# A nanobody on the helical face of ToxN

The surface this nanobody covers on ToxN, a type III toxin-antitoxin system toxin from Pasteurellaceae, is largely helical. Aromatic and aliphatic side chains lie among polar ones, with a patch of strand to one side. Every statement about binding here comes from computed structures, and nothing was measured.

Target: MNDKLKLYRVTDHYLDFLREVKPKIPMNKDNGKNRPFVGIVLSINGMKYIAPLSSKKGKGQSDFKVKIGNEQKATVRFAYMFPLVNSALVDIDYTKEFQLDFKYTALLINEDLYINQHKDRIHEIATKTYTNTVTKRFGFENFCRDFAKLEDRSKSYIME

Starting nanobody: QVQLVESGGGLVQAGGSLRLSCAASGRTSGILAMGWFRQAPGKEREFVAVVLWDGGRTDYAHSVKGRFTISRDNAKNTVYLQMNSLKPEDTAVYYCAVLGGGPDGRTYLYWGQGTQVTVSS

Numbering is sequential along each chain, with no antibody scheme. Each mutant is built from, and compared with, the best design so far.

## CDR2 and its neighbors along the helices

The first mutant has tyrosine in place of Val50, a CDR2 residue resting on the target's Phe98 and Phe102. The calculation strongly disfavors it and finds no reliable binding arrangement. A tyrosine ring is probably too large for the space against those phenylalanines.

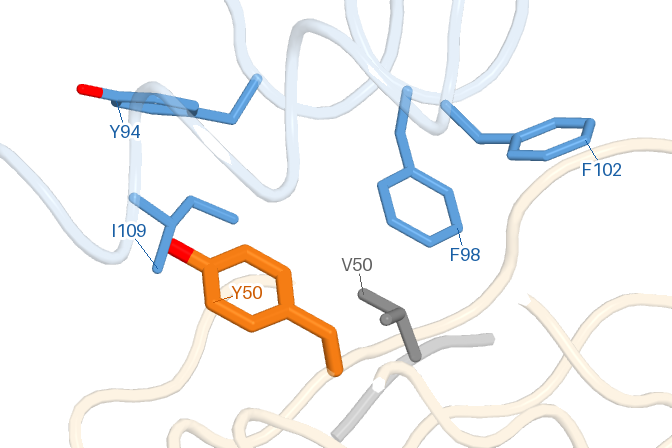
Tyrosine in place of Val50 near target Phe98 and Phe102, with the old side chain gray, the new one orange and the target blue, as in all close-ups. The close-ups each come from a single predicted structure, whose polar contacts are dashed; the discussion ignores those that don't recur across predictions.

Next come phenylalanine in place of Leu52, serine in place of Gly100 and phenylalanine in place of Thr107. Leu52 touches target Ile109, Gly100 has no regular partner, and Thr107 lies against target Lys103 with a backbone hydrogen bond. This is a far poorer predicted binder, with no dependable placement. Either ring might crowd the interface.

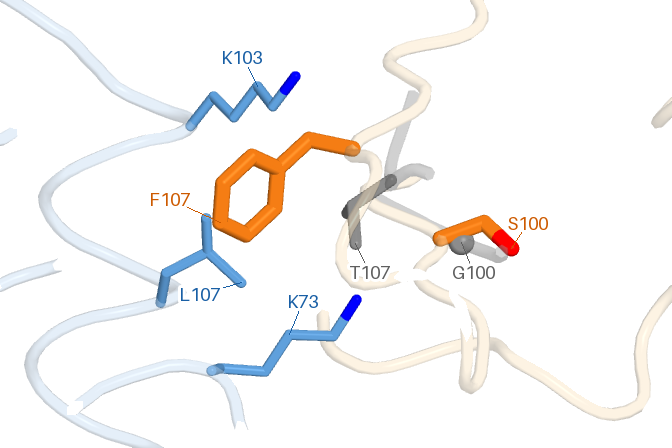
Phenylalanine at 107 and serine at 100, overlaid on the earlier pose near target Lys73, Lys103 and Leu107.

Isoleucine in place of Arg57, which contacts target Ile109, is paired with glutamate in place of Leu99, which contacts target Lys103 and Leu107. The pair is heavily disfavored, and its position on ToxN is uncertain. Burying a charge where leucine sat could be costly, though losing arginine may also matter.

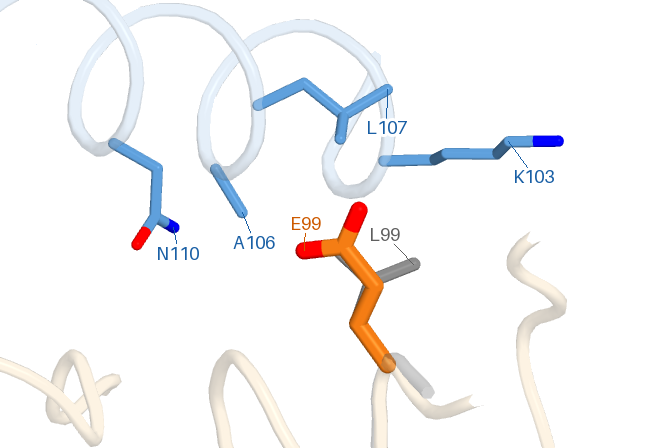
Glutamate in place of Leu99, overlaid on the earlier pose beside target Lys103, Ala106 and Leu107.

Asparagine goes in place of Met34, a CDR1 residue with no consistent target contact. The result is a poorer predicted binder. Asn34 only brushes target Phe102, so contacts explain little; methionine may be needed in the nanobody's own core.

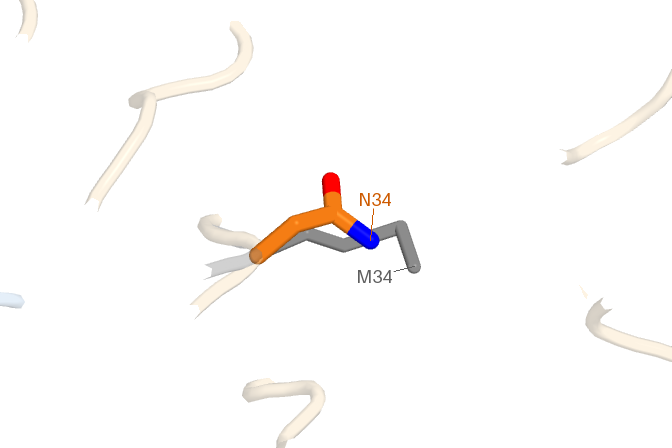
Asparagine in place of Met34, with no target residue close enough to draw.

Another mutant combines proline in place of Arg57, isoleucine in place of Leu99 and glutamate in place of Gly105. The first two positions meet the target's helices, while Gly105 makes a backbone hydrogen bond to target Lys73. The calculation strongly disfavors the set and cannot place it with confidence. Adding proline or removing glycine could distort a loop.

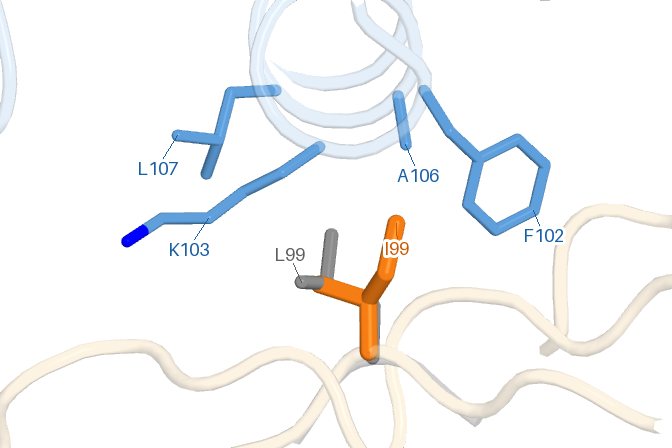
Isoleucine in place of Leu99 among target Phe102, Lys103, Ala106 and Leu107.

Now we try phenylalanine in place of Arg57, alanine in place of Gly105 and asparagine in place of Leu109. The old residues touch target Ile109, Lys73 and Phe102, respectively. Again the predicted binder is far poorer, with no trustworthy pose. Arg57 and Gly105 may both be worth keeping, but neither has been changed alone.

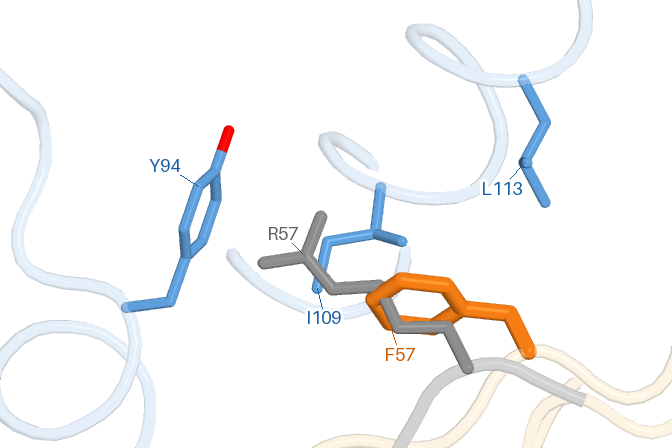
Phenylalanine in place of Arg57 near target Tyr94, Ile109 and Leu113.

## CDR3 beside the target's Phe102 and Lys103

Glutamate goes in place of the nanobody's Leu109, which leans on target Phe102. The calculation favors this mutant, making it the best design so far. Glu109 still touches Phe102 and adds a hydrogen bond to the backbone of target Lys103, which may outweigh the nearby like charge of target Asp101. Elsewhere, the nanobody's Leu32 gains a backbone hydrogen bond to target Asn110, while its Phe47 and Val50 lose touch with Phe102.

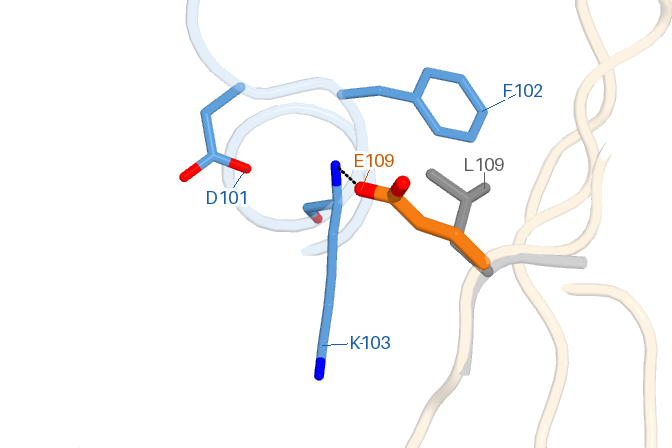
Glutamate in place of Leu109 beside target Asp101, Phe102 and Lys103.

## The loops around the target's Ala106 and Asn110

With Glu109 carried forward, serine goes in place of Gly56, a CDR2 residue without a steady partner. Predicted binding is essentially unchanged, so the glycine stays. Ser56 just grazes target Leu113, and although some contacts slip elsewhere, this edge position appears to tolerate a small side chain.

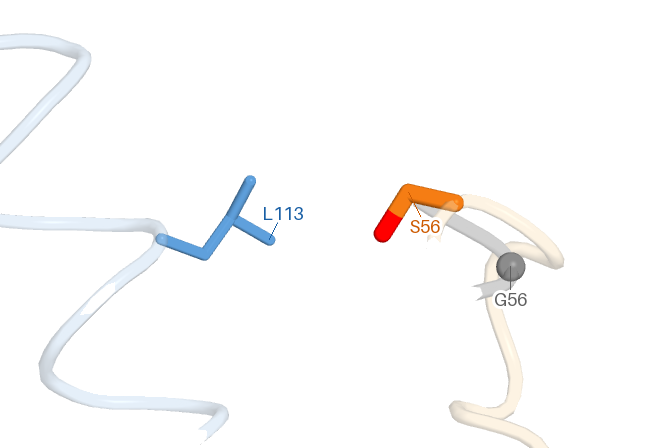
Serine in place of Gly56 near target Leu113.

Histidine is tried in place of Leu52, which now lies against target Ile109, Asn110 and Leu113. It makes a poorer predicted binder. His52 touches target Ala106 and Ile109 and hydrogen bonds to Asn110, but the nanobody's Leu32 loses its own bond to Asn110. The rigid ring may gain one interaction by disturbing others.

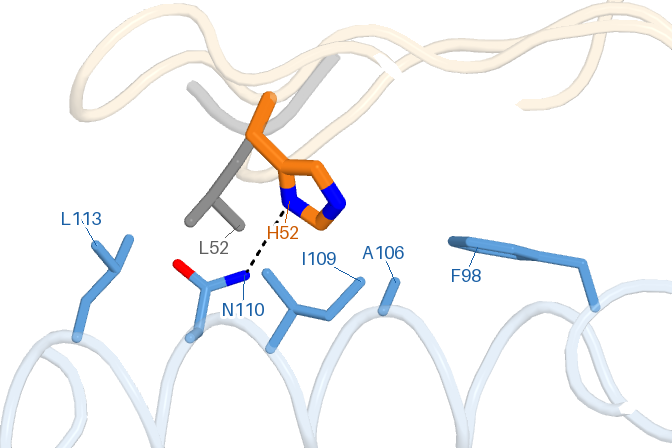
Histidine in place of Leu52 among target Ala106, Ile109, Asn110 and Leu113.

In CDR1, valine in place of Leu32 accompanies glutamate in place of Ala33. Leu32 contacts target Ile68 and Asn110, and Ala33 lightly touches target Ala106. The calculation strongly disfavors the pair, leaving its placement unresolved. Valine has less reach, and glutamate may be too large and charged for this nonpolar spot.

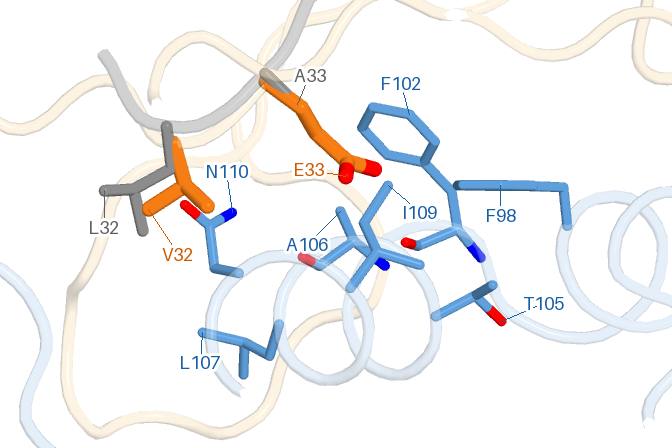
Valine at 32 and glutamate at 33, overlaid on the earlier pose near target Ala106, Leu107 and Asn110.

The next mutant has serine in place of Leu52 and alanine in place of Leu99. Leu52 sits by target Ile109, Asn110 and Leu113; Leu99 spans target Phe102, Lys103, Ala106 and Leu107. It is a better predicted binder and becomes the best design so far. Ser52 only skims its neighbors, and Ala99 retains Phe102 and Lys103. The nanobody's Leu32 now reaches target Leu107, and its Arg57 reaches target Tyr94. Less bulk may let the surfaces settle together, though neither mutation can be credited alone.

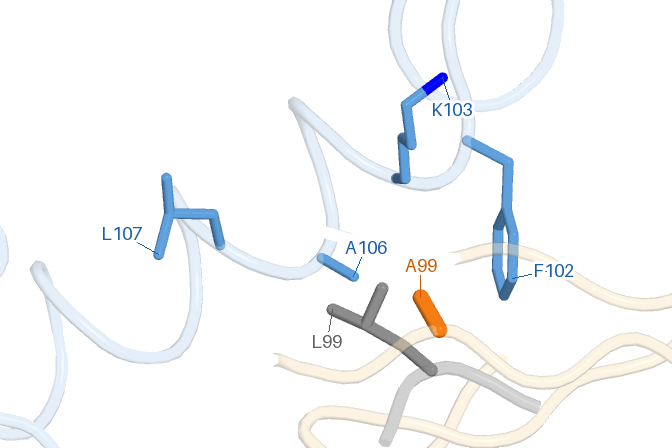
Alanine in place of Leu99 beside target Phe102, Lys103, Ala106 and Leu107.

Keeping Ser52 and Ala99, we put lysine in place of Leu32 and phenylalanine in place of Gly35. Leu32 covers target Ile68, Leu107 and Asn110, while Gly35 hardly reaches target Phe102. This is a much poorer predicted binder, and it docks differently: Lys32 meets target Thr95 and Phe98, and Phe35 meets target Ala106, Ile109 and Asn110. The added charge or bulk probably cannot fit the earlier arrangement.

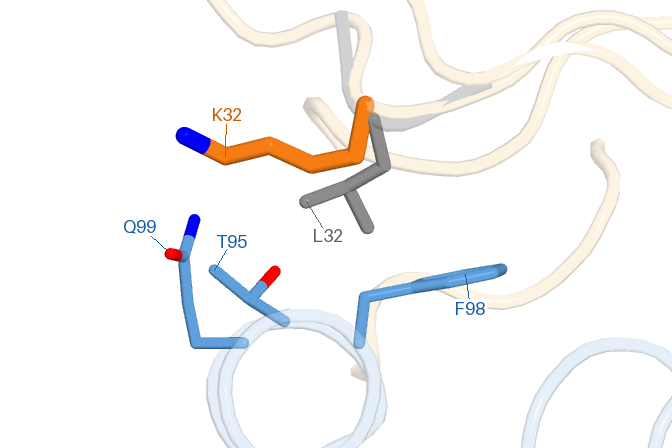
Lysine in place of Leu32 near target Thr95, Phe98 and Gln99, with the old binder overlaid on the new pose.

## CDR3 and CDR2, from the helices to the strands

Leucine goes in place of the nanobody's Thr107, which rests on target Lys103. The calculation disfavors it. The new leucine lands by target Tyr94 and Ile109, and framework hydrogen bonds to target Thr95 and Gln99 disappear. This suggests a shifted binder, although the contacts do not show why it moves.

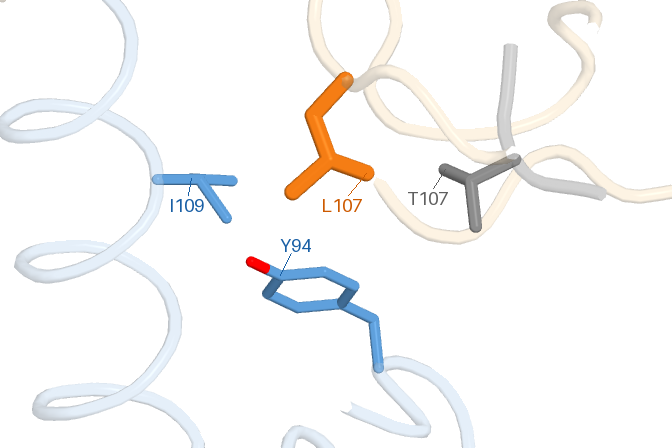
Leucine in place of Thr107 near target Tyr94 and Ile109, with the old binder overlaid on the new pose.

Then come leucine in place of Ala33, glutamate in place of Ser52 and aspartate in place of Tyr108. The old residues make only glancing contacts, with target Phe102 and Ala106, the Ile109 region, and Lys103, respectively. The mutant is a poorer predicted binder. Both acids remain at the fringe, while Leu33 presses on target Phe98 and Ala106. It may push aside neighboring Leu32, which loses target Leu107 and its bond to Asn110.

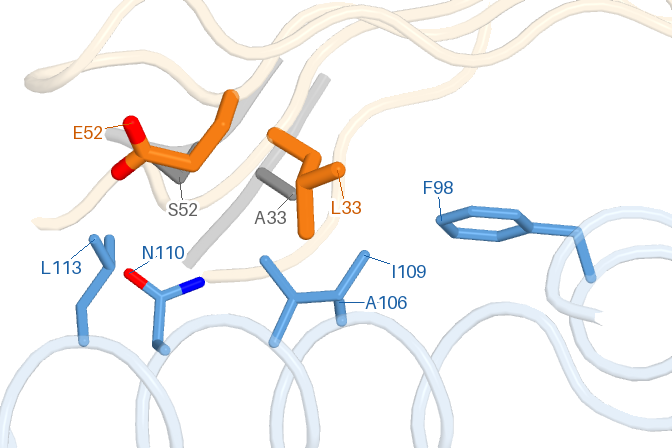
Leucine at 33 and glutamate at 52 near target Phe98, Ala106, Ile109 and Asn110.

Leucine in place of Ser52 joins lysine in place of Arg57 and tryptophan in place of Ala99. Ser52 touches the target lightly, Arg57 forms a salt bridge with target Asp112 while lying along Tyr94, Ile109 and Leu113, and Ala99 meets target Phe102 and Lys103. The combination is strongly disfavored, with no convincing complex. Tryptophan in an alanine-sized space is a plausible cause, but is not tested separately.

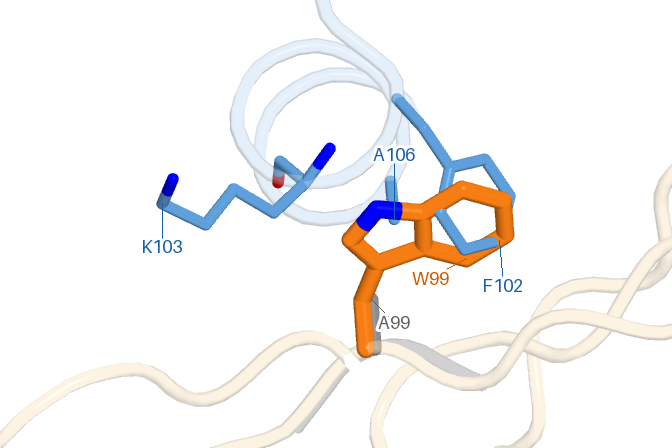
Tryptophan in place of Ala99, overlaid on the earlier pose beside target Phe102, Lys103 and Ala106.

Another combination is glycine in place of Ser52, serine in place of Trp53 and leucine in place of Thr107. Ser52 skims the helix around target Ile109, Trp53 has no steady contact, and Thr107 touches target Lys103. Predicted binding is about the same, and the mutations are not kept. Ser53 hydrogen bonds to target Asn110, and the new leucine now sits on target Lys103 and Leu107. Its effect therefore seems to depend on context, perhaps on a trimmer CDR2.

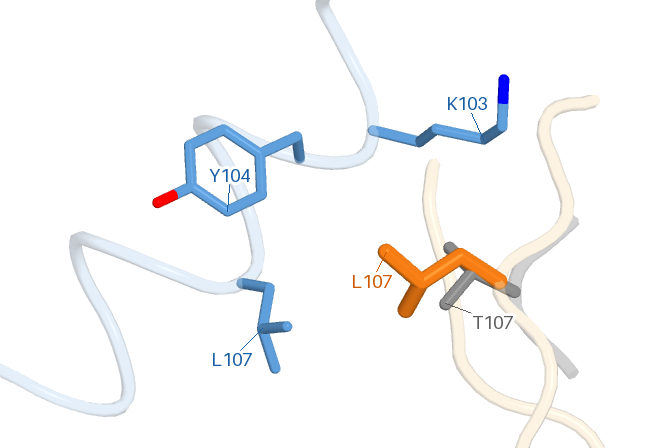
Leucine in place of Thr107 beside target Lys103, Tyr104 and Leu107.

Within CDR3, we try glutamine in place of Gly100, isoleucine in place of Gly101 and glutamate in place of Arg106. None of the old residues has a lasting target contact. The calculation favors this mutant, and it becomes the best design so far. Ile101 settles against target Ile68 and Lys73, Glu106 just reaches Lys73, and Gln100 finds no partner. New nonpolar contact and a more compatible charge near lysine could both contribute.

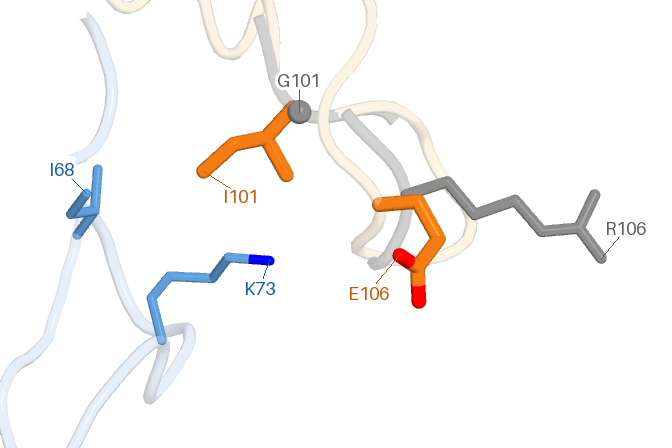
Isoleucine at 101 and glutamate at 106 near target Ile68 and Lys73.

## The whole interface

The best design overall carries Ser52, Ala99, Gln100, Ile101, Glu106 and Glu109. It is a far better predicted binder than the starting nanobody, with a confidently modelled interface.

Final nanobody: QVQLVESGGGLVQAGGSLRLSCAASGRTSGILAMGWFRQAPGKEREFVAVVSWDGGRTDYAHSVKGRFTISRDNAKNTVYLQMNSLKPEDTAVYYCAVAQIGPDGETYEYWGQGTQVTVSS

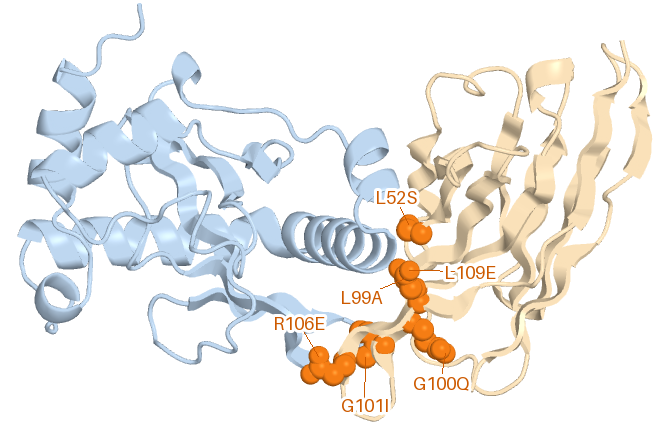
The final complex, with ToxN pale blue, the nanobody pale orange and side chains that differ from the start as orange spheres.

The predictions favor a close nonpolar fit over the target's Phe98 and Phe102, supplied by the nanobody's Phe37, Phe47 and Val50. Backbone hydrogen bonds from its Arg45, Phe47 and Tyr60 secure the target's Gln99 and Thr95. Its Leu32 bridges target Ile68 and the helix, while its Arg57 pairs with target Asp112.

On the nanobody, the predictions also favor small side chains at 52 and 99 together, and a glutamate at 109 that can reach the target's Lys103 backbone. Toward the strands, they favor isoleucine at 101, introduced alongside Gln100 and Glu106, with Gly105 retained against target Lys73.

They disfavor tyrosine at nanobody position 50, histidine at 52 and asparagine at 34. With less certainty, because the mutations came in groups, they argue against replacing Leu32 or Arg57 and against added bulk or charge at 33, 35 and 99.